# Nanobody substitutions against a Campylobacter RelE/ParE family toxin

The target is a type II toxin-antitoxin system RelE/ParE family toxin from Campylobacter sp.

Target sequence: MKVEFTDTATKKFLKLDNNIKKRIVQWRSKIEALDNPRDVGKPLTANLAGLWRYRVDFYRLICSIENDKCLVLCVDICKRDVAYSKENAKQILKTLQDYKEKENDL

Starting nanobody, numbered sequentially along the chain: EVQLQESGGGLVQAGGSLRLSCAASGSPVSSYDMGWYRQAPGKQREVVAVIKRSGSTLYVDSVKGRFTISRDNAKNTVYLQMNSLKPEDTAVYYCNVPLGYGPNDGEWGKGTLVTVSS

All structures and binding effects described here are computed, and only experiments could confirm them.

## 1. R53D

Binder R53, in CDR2, forms salt bridges with target E4 and E32 and a hydrogen bond to the V3 backbone, while lying near the like-charged R28. R53D is predicted to impair binding. The mutant cannot be placed reliably on the target, probably because a short acidic side chain faces two glutamates.

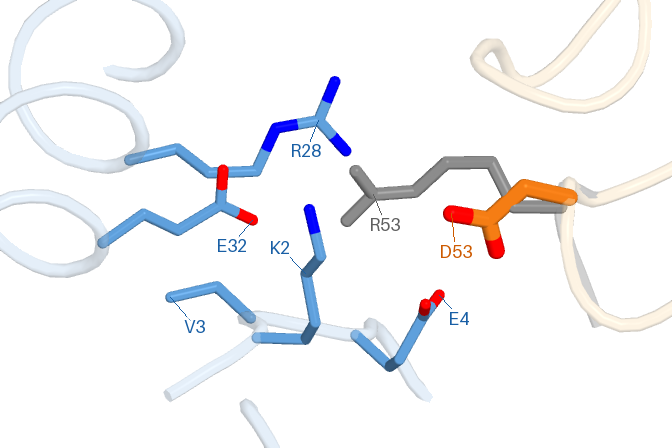
R53D overlaid on the earlier pose near target K2, V3, E4, R28 and E32, with the old side chain gray, the new one orange and target residues blue. Dashes in these pictures mark polar contacts in a single prediction; some don't hold up in repeat predictions, and the text doesn't count them.

## 2. D33N, L99G, D105Q

Binder D33, in CDR1, pairs with target R28 but sits close to the acidic E4. In CDR3, L99 rests against target F5 and F13 and hydrogen-bonds through its backbone to R28, while D105 grazes K22. Together, D33N, L99G and D105Q are predicted to impair binding. No dependable pose emerges. Lost hydrophobic contact at position 99 is a plausible cause, but it is not isolated.

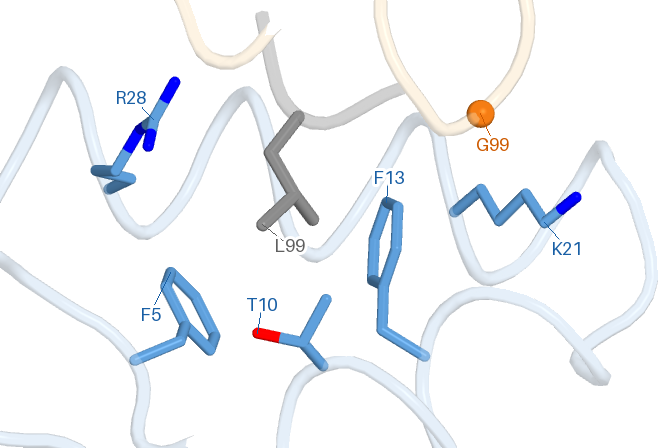
L99G overlaid on the earlier pose near target F5, T10, F13, K21 and R28.

## 3. S56N, L99G, G100R

This mutant combines L99G, at the contact with target F5 and F13, with S56N and G100R. Binder S56, in CDR2, brushes target D7 and K102, and G100 brushes V25 and R28. The set is predicted to impair binding, and the pose is uncertain. Glycine cannot replace leucine's packing, and the new arginine may also repel target R28.

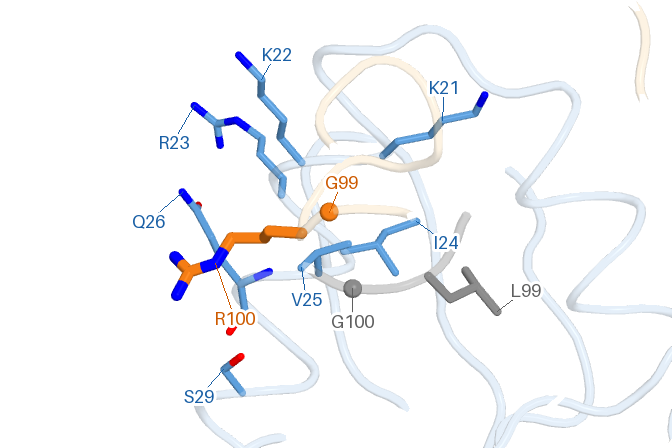
L99G and G100R overlaid on the earlier pose near target K21, K22, V25, Q26 and S29.

## 4. V50T, S56K, D105T

V50T, S56K and D105T alter binder residues that only graze the target: V50, in CDR2, at L14, S56 at D7 and K102, and D105 at K22. The prediction is that they impair binding. No reliable pose results, and such light contacts do not explain the loss. The starting design remains the current lead.

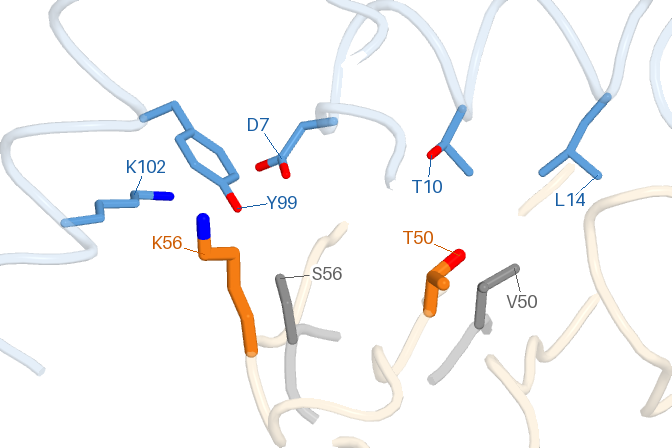
S56K and V50T near target D7, T10, L14, Y99 and K102.

## 5. D33Y

D33Y replaces the binder aspartate that lies between an attraction to target R28 and a repulsion from E4. It is predicted to improve binding, and the mutant becomes the current lead. Y33 hydrogen-bonds to target E4 and to the backbone of F5. A neutral side chain that reaches this strand and relieves the repulsion appears to be worth more than the lost salt bridge.

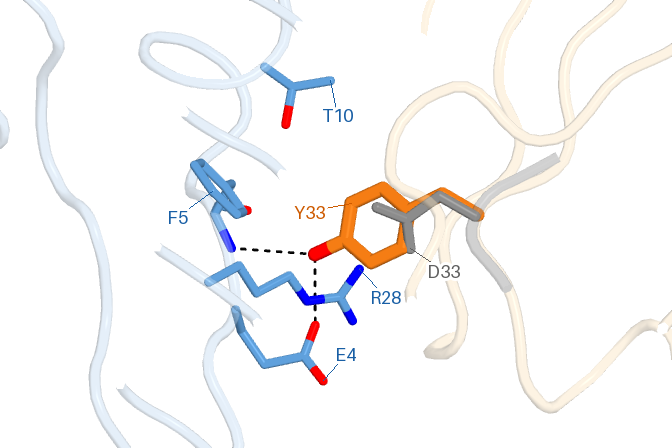
D33Y near target E4, F5, T10 and R28.

## 6. K52T, L58Y

In CDR2, binder K52 lies against target D7, forms a salt bridge with it and hydrogen-bonds to the F5 backbone. L58 lies along D7, T10 and K11 on the target helix. K52T with L58Y is predicted to impair binding sharply, leaving no dependable pose. Threonine lacks lysine's reach and charge, and tyrosine may crowd the helix, but the two effects cannot be separated.

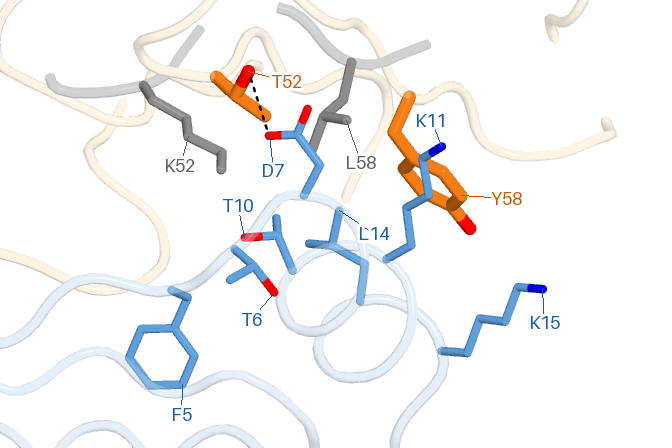
L58Y and K52T near target F5, T6, D7, T10, K11, L14 and K15.

## 7. R53L

R53L puts a hydrophobic residue where the binder's arginine engages target E4, E32 and the V3 backbone, close to the basic K2 and R28. It is predicted to impair binding severely, and the mutant has no reliable placement. The arginine's salt bridges and hydrogen bond apparently outweigh any repulsion from its basic neighbors.

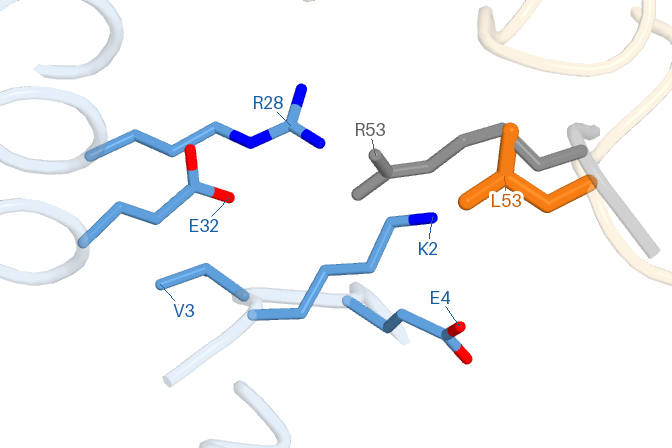
R53L near target K2, V3, E4, R28 and E32.

## 8. Y33R, L99G, Y101G

Binder Y33 hydrogen-bonds to target E4 and F5, L99 contacts F5, F13 and R28, and Y101, in CDR3, skims S29. Y33R, L99G and Y101G together are predicted to impair binding greatly. The pose is unresolved. Two established contact points change at once, and the added glycines may loosen CDR3, so no single cause can be assigned.

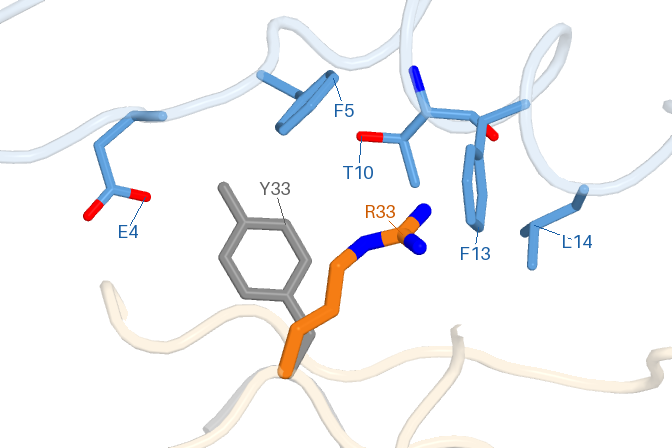
Y33R overlaid on the earlier pose near target E4, F5, T10, F13 and L14.

## 9. R53V, S56Y, G100I

R53V replaces the binder's link to target V3, E4 and E32. S56Y and G100I add bulk where the binder lightly meets D7, and V25 and R28, respectively. This combination is predicted to impair binding strongly, with no trustworthy pose. Given the result for R53L, losing the arginine could be enough, leaving the effect of the added bulk unknown.

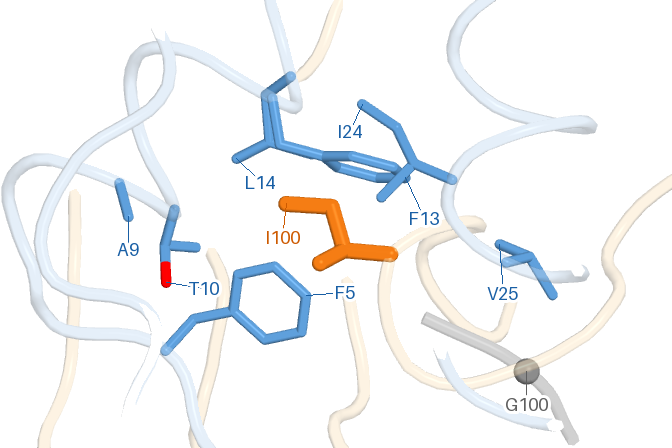
G100I overlaid on the earlier pose near target F5, A9, T10, F13, L14, I24 and V25.

## 10. P103N

Binder P103, in CDR3, has no persistent contact with the target. P103N is predicted to leave binding essentially unchanged and is not adopted here. The asparagine makes no lasting contact either, which suggests that the loop does not depend on proline's rigidity.

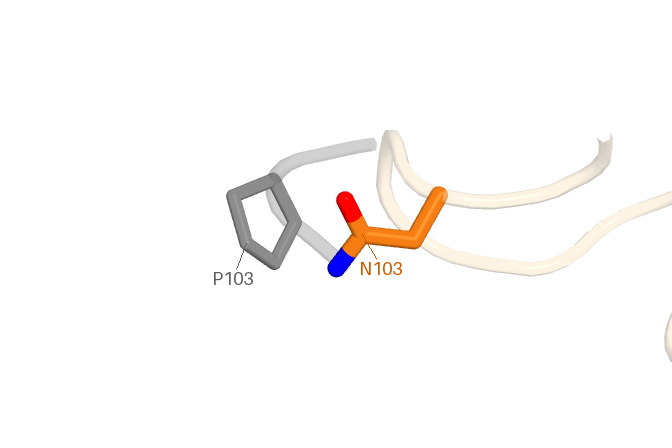
P103N, with the old binder overlaid on the new pose and no target residue close enough to draw.

## 11. K52L

K52L changes only the binder lysine that engages target D7 and the F5 backbone. It is predicted to impair binding sharply, and no reliable pose is found. Leucine keeps a hydrocarbon chain but lacks the charged amine, so the polar interactions are probably what this position requires.

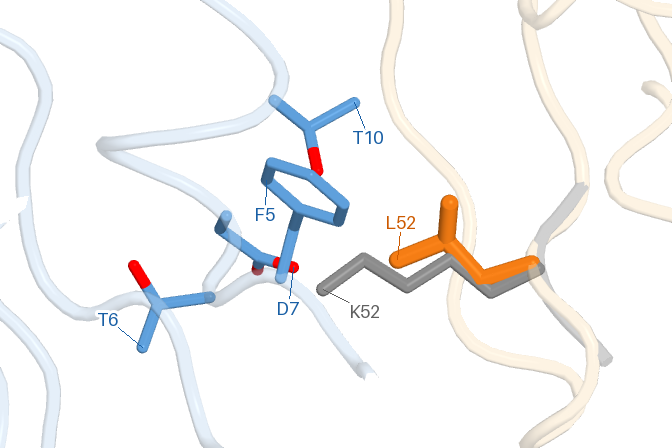
K52L overlaid on the earlier pose near target F5, T6, D7 and T10.

## 12. Y33I

Y33I exchanges the binder tyrosine bonded to target E4 and F5 for a branched aliphatic residue. The substitution is predicted to impair binding severely, leaving the pose in doubt. Isoleucine is also neutral, so tyrosine's advantage likely involves its hydroxyl and ring as well as the removal of a charge.

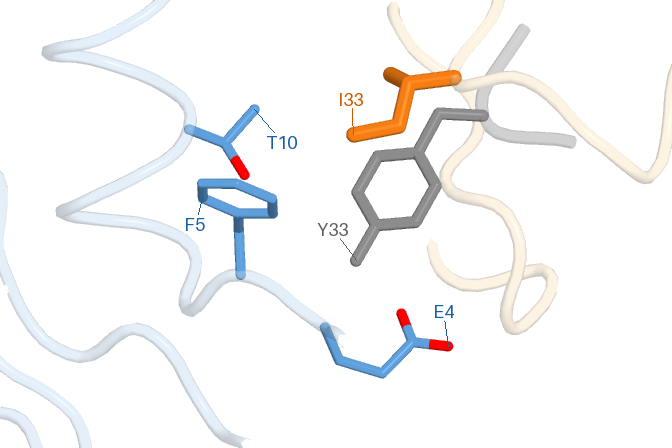
Y33I near target E4, F5 and T10.

## 13. G102N, D105N

Neither G102 nor D105, both in the binder's CDR3, contacts the target consistently in the current lead. G102N with D105N is predicted to impair binding greatly, and no dependable pose emerges. Direct contacts do not explain this, though a change in loop shape or charge might.

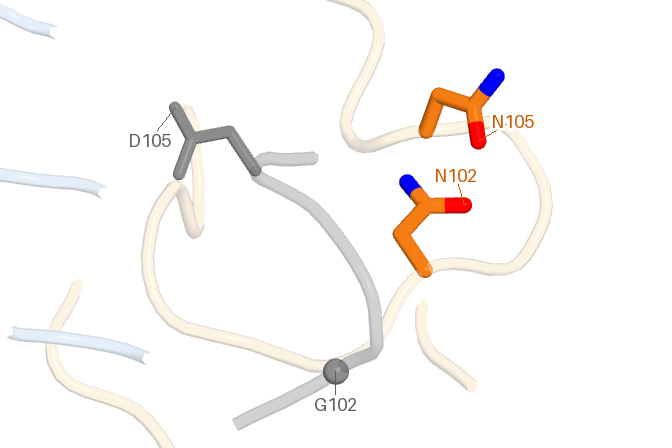
D105N and G102N overlaid on the earlier pose, with no target residue close enough to draw.

## 14. L99F, G102N, P103N

L99F enlarges the binder side chain that meets target F5 and F13, while G102N and P103N alter residues without lasting target contact. The three are predicted to improve binding, and this mutant becomes the current lead. F99 lies against both target phenylalanines, although the backbone hydrogen bond to R28 disappears, as does binder V50's packing against L14. Neither asparagine engages the target. Aromatic packing is a reasonable explanation, but L99F is not tested alone.

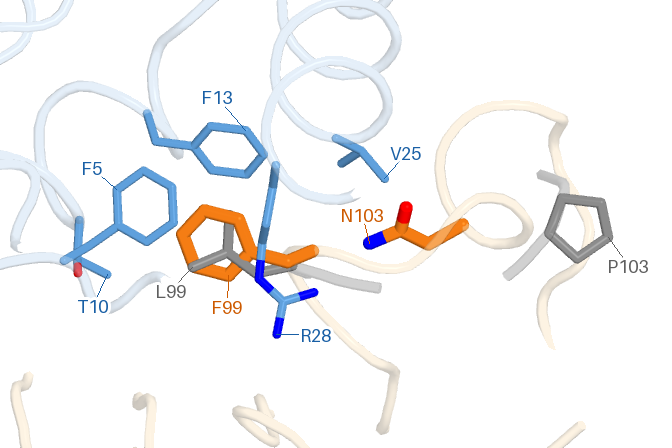
L99F and P103N near target F5, T10, F13, V25 and R28.

## 15. R53L, L58I

R53L again replaces the binder's partner for target V3, E4 and E32, now alongside L58I at the contact with D7, T10 and K11. The pair is predicted to impair binding. This time a pose is retained: L53 rests against E4, I58 keeps the same three neighbors, and binder Y33 gains packing against target F5. The arginine's missing salt bridges and hydrogen bond are the likeliest cause of the decline.

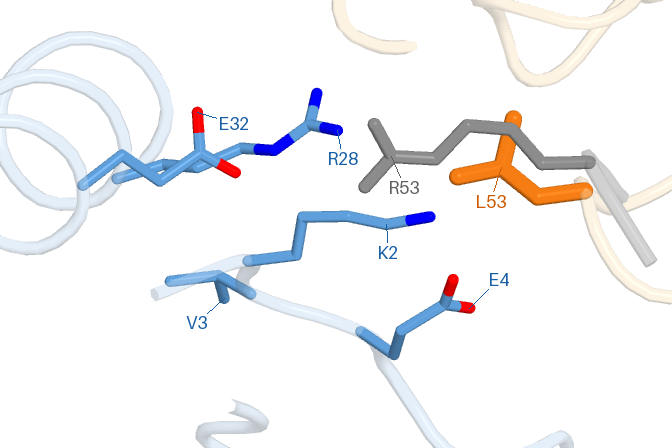
R53L near target K2, V3, E4, R28 and E32.

## 16. Y101I, N104Y

Binder Y101 now lies against target V25 and hydrogen-bonds to S29, while N104, also in CDR3, just reaches N18 and K22. Y101I with N104Y is predicted to improve binding, and the mutant becomes the current lead. I101 contacts target K22 and V25, and Y104 spreads across F13, N18, K21, K22 and V25. Binder F99 also reaches V25, and V50 regains L14. Binder R53 loses its salt bridge to E32, while framework K64 no longer sits near the like-charged target K11. The pair probably gains by covering more nonpolar helix surface, including the lysines' hydrocarbon stems.

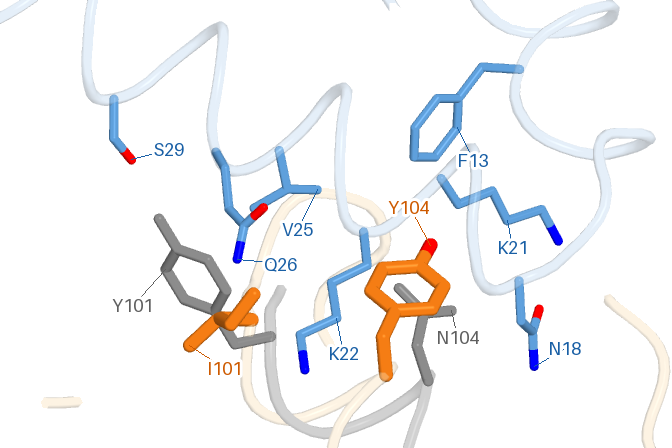
N104Y and Y101I near target F13, N18, K21, K22, V25, Q26 and S29.

## 17. G100L, D105A

In the current lead, binder G100 grazes target V25 and D105 forms a salt bridge with K22. G100L with D105A is predicted to impair binding strongly, and the mutant cannot be placed reliably. Alanine cannot form that salt bridge, and leucine may crowd or distort the loop, so either could be responsible.

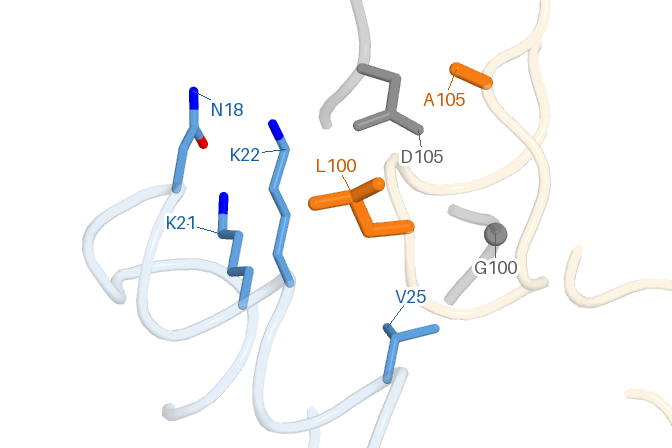
G100L and D105A near target N18, K21, K22 and V25.

## Final design and target preferences

Mutant 16 is the best design overall, carrying D33Y, L99F, Y101I, G102N, P103N and N104Y. It is predicted to bind far better than the starting nanobody, and its interface is modelled with confidence.

Final sequence: EVQLQESGGGLVQAGGSLRLSCAASGSPVSSYYMGWYRQAPGKQREVVAVIKRSGSTLYVDSVKGRFTISRDNAKNTVYLQMNSLKPEDTAVYYCNVPFGINNYDGEWGKGTLVTVSS

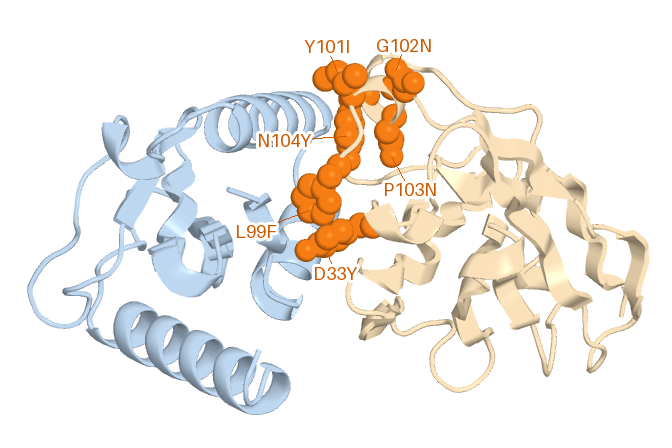
The final complex, with the target pale blue, the binder pale orange and side chains that differ from the start as orange spheres.

Along the target's V3–F5 strand and nearby D7, the predictions favor long side chains with polar tips. Binder Y33 hydrogen-bonds to E4 and the F5 backbone, K52 engages D7 and the F5 backbone, and R53 engages E4 and the V3 backbone. Aliphatic replacements are disfavored at all three positions, as is aspartate at 33 or 53, next to target E4.

On the target's hydrophobic patch and helices, the predictions favor aromatic and aliphatic side chains. Binder F99, I101 and Y104 together cover F5, F13, V25 and the surface around N18, K21 and K22. Framework V47 and CDR2 V50 meet target L14, L58 lies along D7, T10 and K11, and acidic D105 pairs with K22.

The predictions also argue for keeping a large side chain at binder position 99, glycine at 100 and aspartate at 105. That evidence is less direct, because L99G and every substitution at 100 or 105 appear only in combination with other changes.